Nanobody substitutions at the surface of an acyl carrier protein

The surface covered by this nanobody, on the acyl carrier protein of Henriciella sp., consisted of a helix, the loop after it and a further short helical stretch. It presented a hydrophobic patch bordered by acidic side chains.

Target sequence: MIGNQENTAEQDSSTVTSLEIGVQIKQFVLERFPAFVGTSLDATTPLLEDGEIDSLGAIELVNFLEESFDIEMEDKDFVPENLETISALSELVISKLDK

Starting nanobody sequence: QVQLVESGGGLVQAGGSLRLSCAASGRTTSFLIQGWFRQAPGKEREFVAAIFGNAGWTYYADSVKGRFTISRDNAKNTVYLQMNSLKPEDTAVYYCAAAGRGRRHGRRRFEQYWGQGTQVTVSS

Predicted complex (target, then binder):
């Protein structure tokens, strides 16, 4: 019997990890920012547009990422395209995990 | 420790302008986000404007877009809020806020800092 968790880590770990990271980020976003509950929040939904997540919320999101994934972001990482969507945040997290 | 000090508040007639300043002092670190919040009597504190990152990307609440402009002078560690076309509903205490790495060396958590606020009153 194939142990799926063990086998998936061999070849598609980065893809599976990106998806799992996105799920965790989505859960945090829904928990902290209830305005998204009941919306069509997906990996490409703009998070910062129109003040849905304000400057304080962005800081909480960054702290969540660093703590949950044991990563440290650099000043150069803080650009809108890295923080605008769940998919961008997942890619950013993955880039920090390779170090 | 980081201290934020607001200035520039006051009484102004509707249609007028004010410029708020927020000077940062204390233990040096670059701020990821600097911005303004406001609180009117009996209402919840609300976001007004923020400037983010080294390139200075700006964000505004819908209620102030086109009327307010946030800017930053990194050499002076000061953030400004230019408020034009003021309305009575802009009356509030305006708070400067910032977030950056905390005072604990080696601990990388971002922490929030707040000023004590400056009163803006817009008369009709």
């Amino acid at each position: 019997m194939i142990g799926n968790q063990e086998n998936t880590a061999e070849q598609d770990s980065s893809t599976v990890t990106s998806l799992e990271i996105g799920v965790q980020i989505k859960q945090f976003v829904l928990e902290r920012f209830p305005a998204f509950v009941g919306t069509s929040l997906d990996a490409t939904t703009p998070l910062l547009e129109d003040g849905e997540i304000d400057s304080l919320g962005a800081i909480e999101l960054v702290n969540f990422l660093e703590e949950s994934f044991d990563i440290e972001m650099e000043d150069k990482d803080f650009v809108p395209e890295n923080l605008e969507t769940i998919s961008a945040l997942s890619e950013l997290v993955i880039s920090k995990l390779d170090k | 420790q980081v201290q934020l000090v607001e200035s520039g508040g006051g009484l102004v007639q509707a249609g007028g302008s004010l410029r708020l300043s927020c000077a940062a002092s204390g233990r040096t670190t670059s701020f990821l986000i600097q911005g303004w919040f406001r609180q009117a009597p009996g209402k919840e504190r609300e976001f007004v404007a923020a400037i983010f990152g080294n390139a200075g990307w700006t964000y505004y609440a819908d209620s102030v877009k086109g009327r307010f402009t946030i800017s930053r002078d990194n050499a002076k560690n000061t953030v400004y809020l230019q408020m034009n076309s003021l309305k009575p509903e802009d009356t509030a205490v305006y708070y400067c806020a910032a977030a950056g790495r905390g005072r604990r060396h080696g601990r990388r958590r971002f922490e929030q800092y707040w000023g004590q606020g400056t009163q803006v009153t817009v008369s009709s």

All structures and outcomes here were computed, so each effect on binding is a prediction and none is a measurement. Residues are numbered sequentially along each chain, without an antibody numbering scheme. Every round tested a substitution in the nanobody against the baseline, meaning the best design up to that point.

1. Phe110→Tyr, in CDR3, was predicted to be harmless, though no improvement. The phenylalanine lay against the target's Ile59, Val62 and Phe78, and its backbone formed a hydrogen bond to Asn63. Tyrosine preserved all of this and also leaned on Asn63. The shared aromatic ring apparently did the work, with the hydroxyl adding little, and the baseline kept phenylalanine.

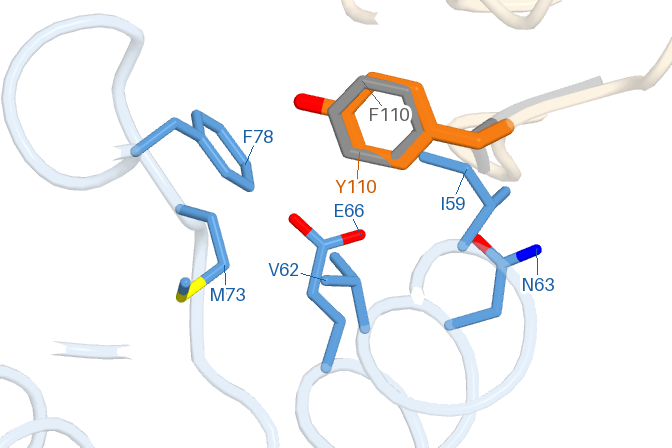
Phe110→Tyr with target residues Ile59, Val62, Asn63 and Phe78; the old side chain is gray, the new one orange and the target's residues blue. Dashes in these pictures mark polar contacts in a single prediction; only those that persist from model to model count as bonds in the text.

2. With Ala99→Ile in CDR3, predicted affinity decreased. Alanine touched the target's Ile59, and isoleucine reached Leu56 as well. However, the nanobody's Leu32 lost contact with Ile59, and its Phe37 with the target's Asp54. The branched side chain may have crowded a close fit and cost its neighbours more than it contributed. Alanine was retained.

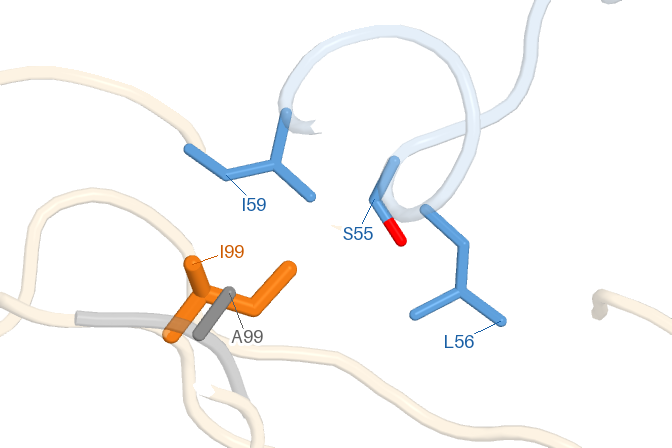
Ala99→Ile beside Ser55, Leu56 and Ile59 of the target.

3. The CDR3 substitution Arg108→Tyr was predicted to destabilize the complex. Arginine had rested against the target's Glu72 and formed a salt bridge with it, whereas tyrosine only grazed Glu66. The nanobody's Phe52 gained a contact with the target's Pro80, but this seemingly did not make up for losing a positive charge beside an acidic loop. Arginine stayed.

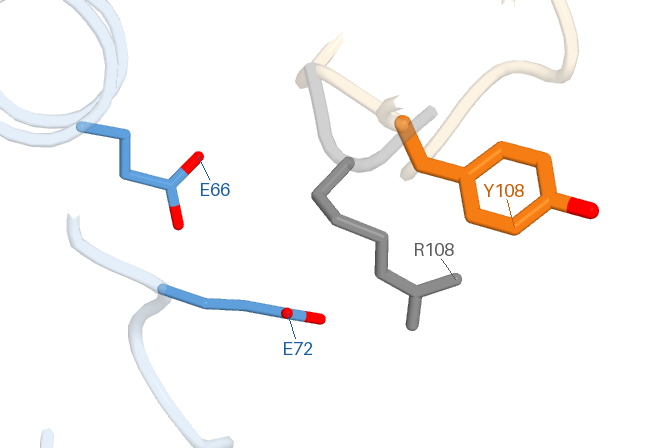
Arg108→Tyr and the target's Glu66 and Glu72.

4. Gln112→Leu, in CDR3, left predicted affinity essentially unchanged. Both side chains touched the target's Leu56, a natural partner for a nonpolar residue. With leucine present, though, the nanobody's Leu32 and Phe110 no longer met the target's Ile59, which may have cancelled any benefit. The substitution was not carried forward.

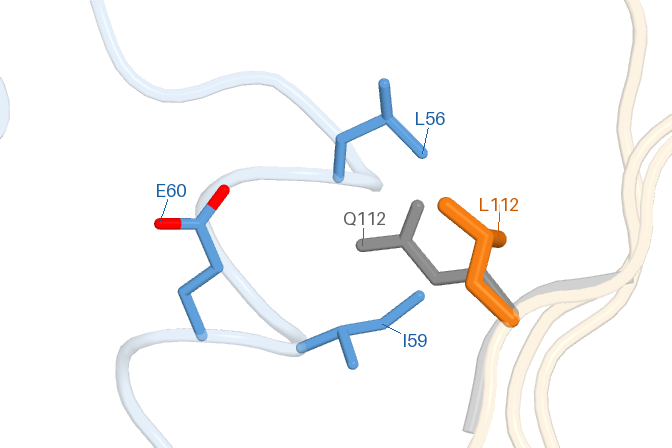
Gln112→Leu near target residues Leu56, Ile59 and Glu60.

5. Leu32→Trp, in CDR1, was predicted to be severely harmful. Leucine had fitted against the target's Ile59 and Phe78. The tryptophan variant could not be placed reliably on the target, so its contacts were unknown. A plausible explanation is that the large, rigid indole did not fit the available space. Leucine remained in the baseline.

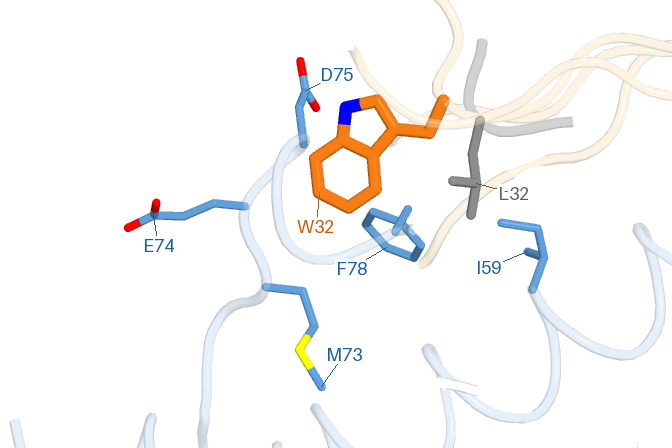
Leu32→Trp with the target's Ile59, Asp75 and Phe78.

6. Predicted affinity fell sharply with Phe110→Asn in CDR3. The original ring had covered the target's Ile59, Val62 and Phe78, and without it the modelling produced no dependable complex. Asparagine is small and polar, a poor match for such nonpolar partners. Taken with the tolerance of tyrosine, this suggested that the ring mattered, and phenylalanine was kept.

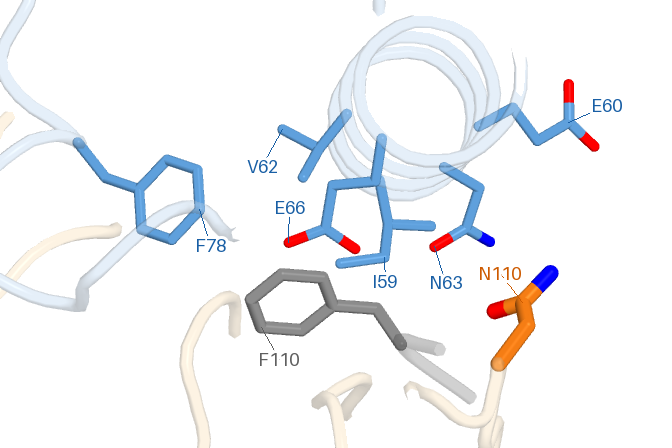
Phe110→Asn amid target residues Ile59, Val62, Asn63 and Phe78.

7. Gln112→Ile, in CDR3, was predicted to stabilize the complex. Where glutamine had touched only the target's Leu56, isoleucine met both Leu56 and Ile59. Its branch lies closer to the backbone than that of leucine, which had brought no gain in round 4, and this shape probably suited the hydrophobic face of the helix. The Ile112 design became the baseline.

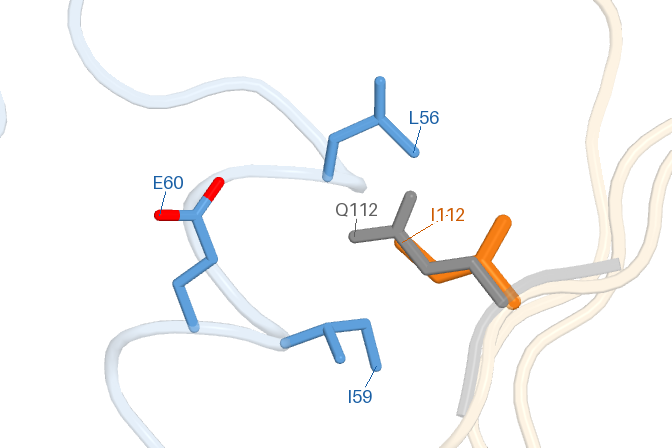
Gln112→Ile alongside the target's Leu56, Ile59 and Glu60.

8. Trp57→Val, in CDR2, lowered predicted affinity. Both residues contacted the target's Pro80, and in the variant the nanobody's Ser30 gained a hydrogen bond to the target's Asp75. These contacts did not themselves explain the decline. Aromatic faces stack well against proline rings, however, and the small valine may have covered Pro80 less effectively. The baseline was unchanged.

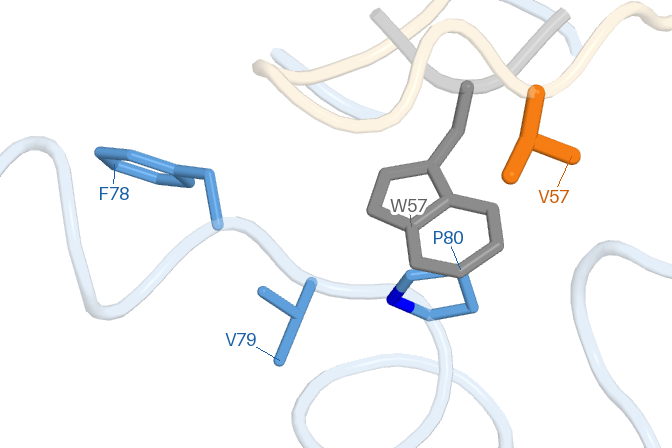
Trp57→Val next to Phe78, Val79 and Pro80 of the target.

9. Trp57→Phe, at the same CDR2 position, was predicted to be helpful. Phenylalanine maintained the contact that tryptophan had made with the target's Pro80 and added one with Val79. Set beside the valine result, this suggested that the site favored an aromatic face, and that the more compact ring settled into it better. Phe57 joined Ile112 in the baseline.

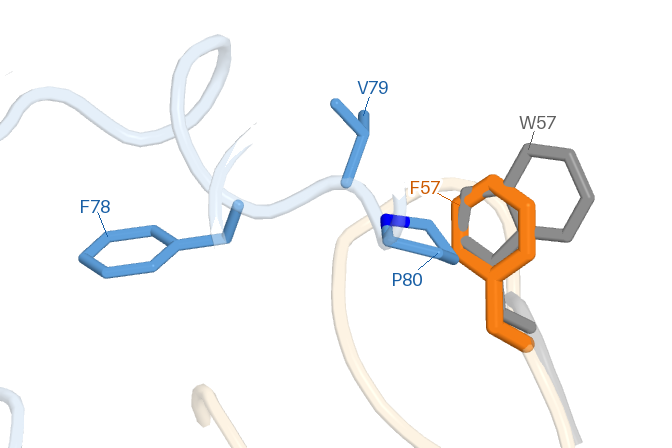
Trp57→Phe next to the target's Phe78, Val79 and Pro80.

10. Arg107→Ser, in CDR3, had a roughly neutral effect on predicted affinity. In the baseline, arginine lay along the target's Asp70, formed a salt bridge with it and hydrogen-bonded to the backbone of Ile71. Serine made no persistent contact with the target. Polar interactions at the edge of an interface compete with water, which may be why their loss cost so little. With nothing gained, arginine stayed.

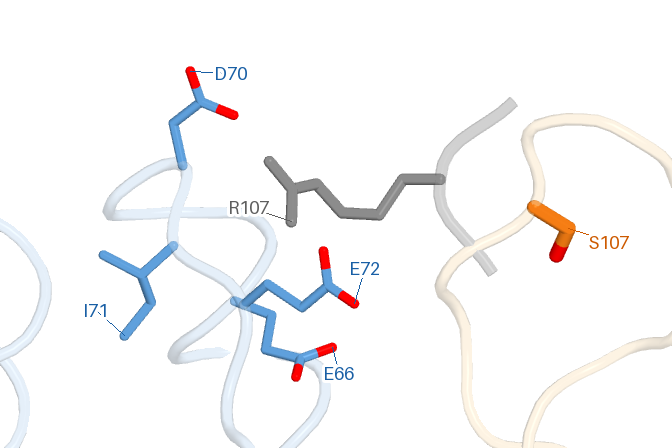
Arg107→Ser with target residues Asp70, Ile71 and Glu72.

11. Ile112→Leu, in CDR3, was predicted to be harmful. Leucine held on to the target's Leu56 but did not reach Ile59 as isoleucine had, and the nanobody's Phe110 also lost Ile59. This agreed with round 4, because leucine had only matched glutamine, which isoleucine then surpassed. As the two isomers are similarly hydrophobic, shape was the likely difference. Isoleucine was retained.

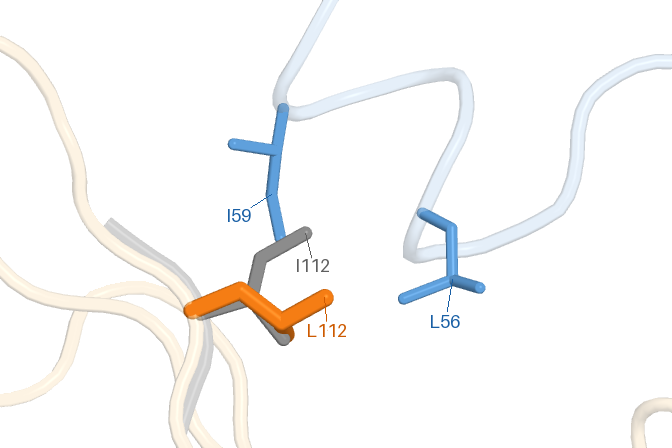
Ile112→Leu facing Leu56 and Ile59 of the target.

12. Predicted affinity decreased with the CDR1 substitution Leu32→Glu. Glutamate still touched the target's Phe78, but it gave up leucine's contact with Ile59 and brought a negative charge close to Asp75. Several other nanobody residues gained contacts, while Phe52 lost the target's Val79. Charge repulsion and a poorer hydrophobic match probably outweighed the gains, and the substitution was dropped.

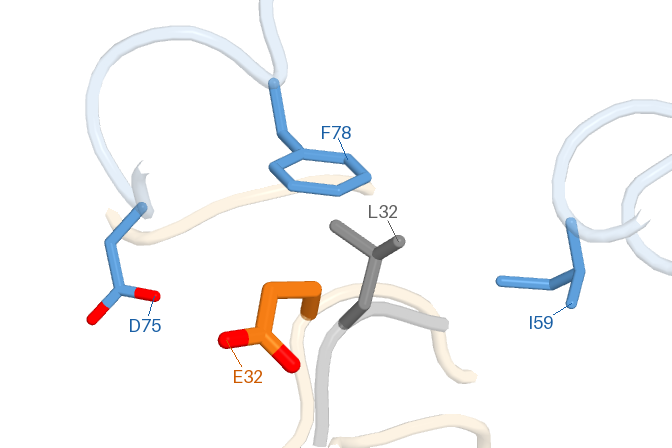
Leu32→Glu among the target's Ile59, Asp75 and Phe78.

13. Leu32→Met, also in CDR1, was predicted to make little difference. Methionine kept the target's Phe78 and exchanged Ile59 for Asp75, while the nanobody's Phe52 and Arg109 gained contacts with the target's Pro80 and Glu67, respectively. Methionine carries no charge to repel Asp75 and is more flexible than tryptophan, so the position seemed to accept a medium-sized nonpolar chain. The baseline kept leucine.

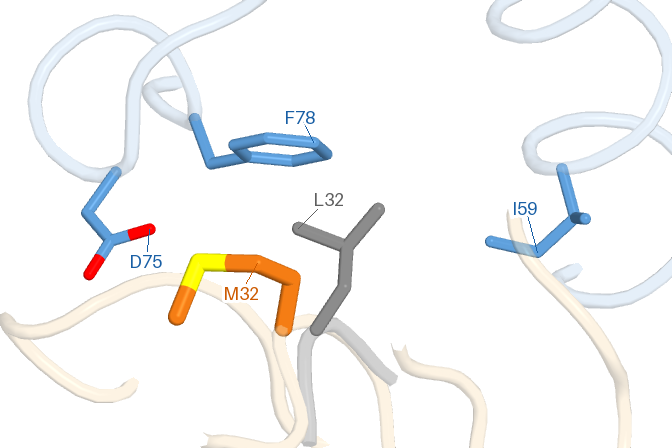
Leu32→Met among target residues Ile59, Asp75 and Phe78.

14. Ala99→Gln, in CDR3, was predicted to destabilize the complex greatly. Alanine's methyl group had sat against the target's Ile59, and no trustworthy binding arrangement emerged with glutamine. Both larger residues tried here had fared worse than alanine, which pointed to limited room. Glutamine may have paid a further price for putting a polar amide against a hydrophobic surface. Alanine stayed.

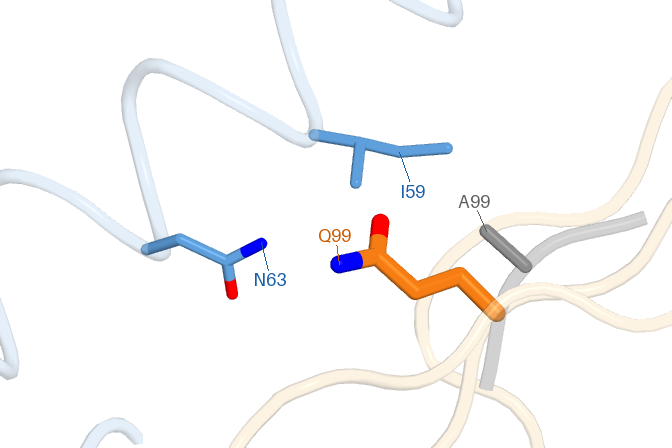
Ala99→Gln with Ile59 and Asn63 of the target.

15. Phe110→Val, in CDR3, caused a large decrease in predicted affinity. Valine retained the target's Ile59 and the backbone hydrogen bond to Asn63, but fell short of Val62 and Phe78. The nanobody's Leu32 and Ile33 also lost contacts with the target helix, and a salt bridge gained between its Arg108 and the target's Glu72 did not compensate. Hydrophobicity without the reach of a ring appeared insufficient, so phenylalanine remained.

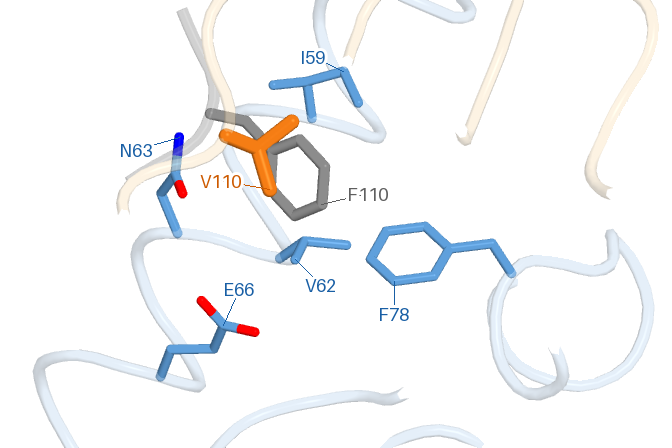
Phe110→Val with the target's Ile59, Val62, Asn63 and Phe78.

16. The CDR2 substitution Asn54→Val was predicted to be harmless but of no clear benefit. Old and new side chains alike only brushed the target's Asp75. Elsewhere, the nanobody's Leu32 and Phe110 lost the target's Ile59, while Leu32 picked up Asp75 and Phe52 picked up Pro80. The position was probably too peripheral to matter much, and asparagine was left in place.

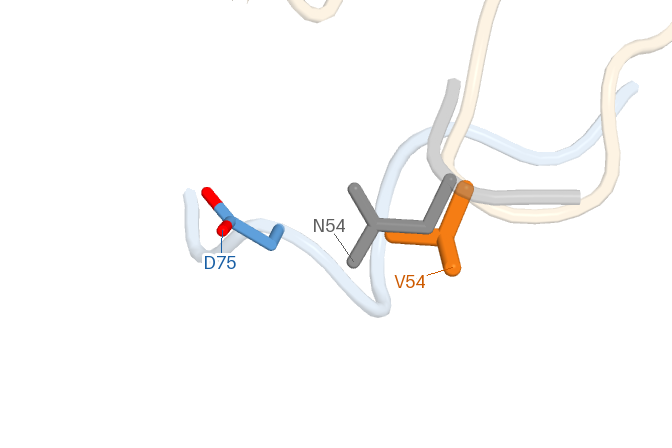
Asn54→Val near Asp75 of the target.

17. Arg101→Met, in CDR3, was predicted to be very harmful. Arginine had formed a salt bridge with the target's Glu66 and a hydrogen bond to the backbone of Met73. Methionine is also long, but its uncharged side chain can replace neither interaction, and the variant's position on the target was left uncertain. Unlike Arg107, this arginine seemed to anchor the nanobody, and it was kept.

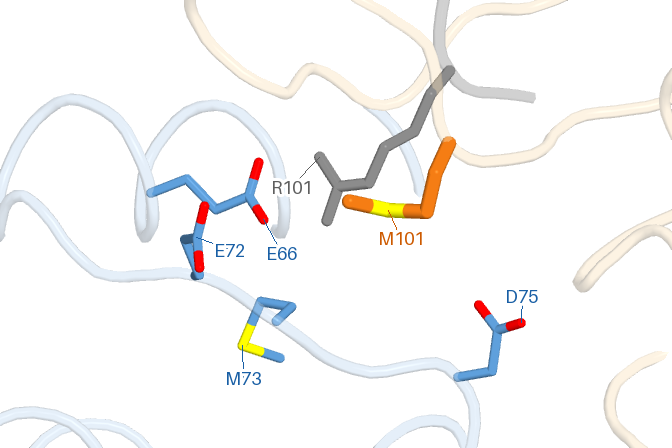
Arg101→Met with target residues Glu66, Glu72, Met73 and Asp75.

18. With Ile33→Met in CDR1, predicted affinity increased. Methionine touched the same target residues as isoleucine, Ser55 and Ile59. Around it, the nanobody's Phe52 gained the target's Ala58 and lost Val79, Phe37 lost Asp54, and Phe110 lost Ile59. These shifts gave no clear account of the improvement, although an unbranched, flexible chain may have let the surfaces settle together more closely. Met33 entered the baseline.

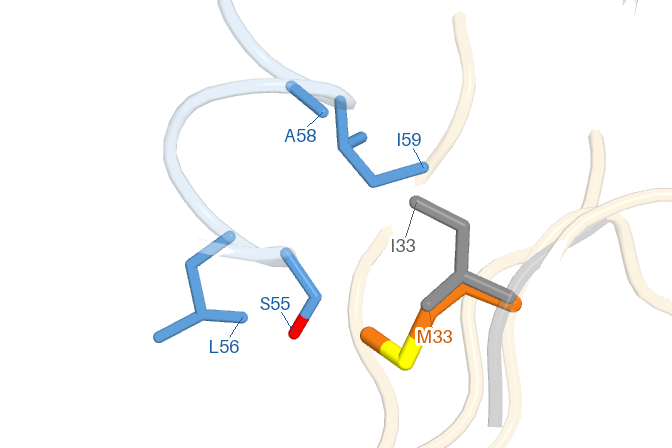
Ile33→Met beside the target's Ser55, Ala58 and Ile59.

19. Phe52→Asp, in CDR2, was predicted to destabilize the complex severely. The phenylalanine had nestled against the target's Ala58, Phe78 and Leu83, and the aspartate variant yielded no credible model of binding. The likely reason was that a short, negatively charged group had replaced a ring at a nonpolar site on an already acidic protein. Phenylalanine was retained.

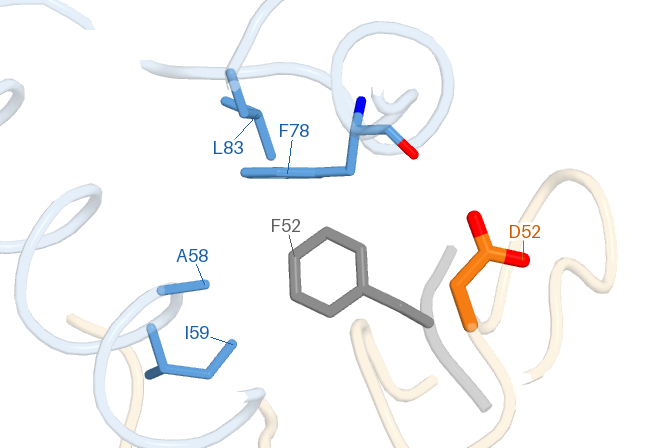
Phe52→Asp with Ala58, Phe78 and Leu83 of the target.

The best design overall was the baseline established in round 18, carrying Ile33→Met + Trp57→Phe + Gln112→Ile. Its predicted affinity was much higher than that of the starting nanobody, and its interface was modelled with confidence.

Final nanobody sequence: QVQLVESGGGLVQAGGSLRLSCAASGRTTSFLMQGWFRQAPGKEREFVAAIFGNAGFTYYADSVKGRFTISRDNAKNTVYLQMNSLKPEDTAVYYCAAAGRGRRHGRRRFEIYWGQGTQVTVSS

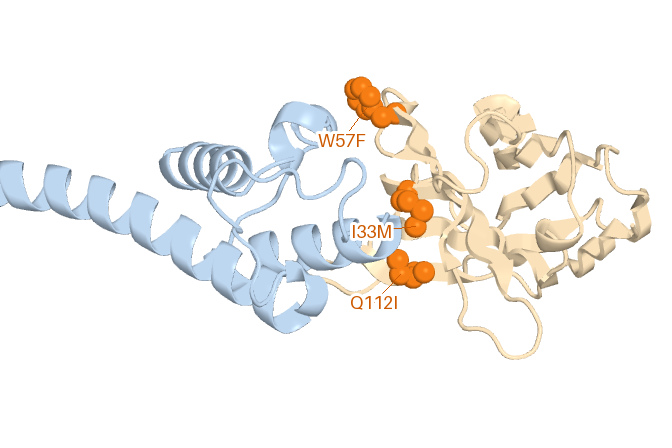
The whole final complex, with the target in pale blue, the nanobody in pale orange and the side chains of Ile33→Met + Trp57→Phe + Gln112→Ile as orange spheres.

The predictions favored a binder that covered the target's hydrophobic patch with side chains of well-matched size and shape. Aromatic rings suited nanobody position 110, over the target's Val62 and Phe78, and position 52, against Ala58, Phe78 and Leu83. At position 57, beside the target's Val79 and Pro80, phenylalanine was the best residue tried. Around the target's Leu56 and Ile59, the preferred nanobody residues were isoleucine at 112, methionine at 33, a small alanine at 99 and leucine at 32, where methionine was about as good. Framework residues Phe37 and Trp114 also covered the target's Leu56, but were never varied.

Along the acidic border, the predictions favored positive charge at particular places. The nanobody's Arg101, paired with the target's Glu66 and the Met73 backbone, appeared the most important of the arginines tested. Arg108 was also preferred to tyrosine, although its salt bridge to the target's Glu72 was absent from the final model, while Arg107 could give way to serine at little predicted cost. The changes to avoid in the nanobody were added bulk at 99, tryptophan at 32, loss of the ring at 52, 57 or 110, loss of the arginine at 101, and acidic residues facing the hydrophobic patch or the target's Asp75.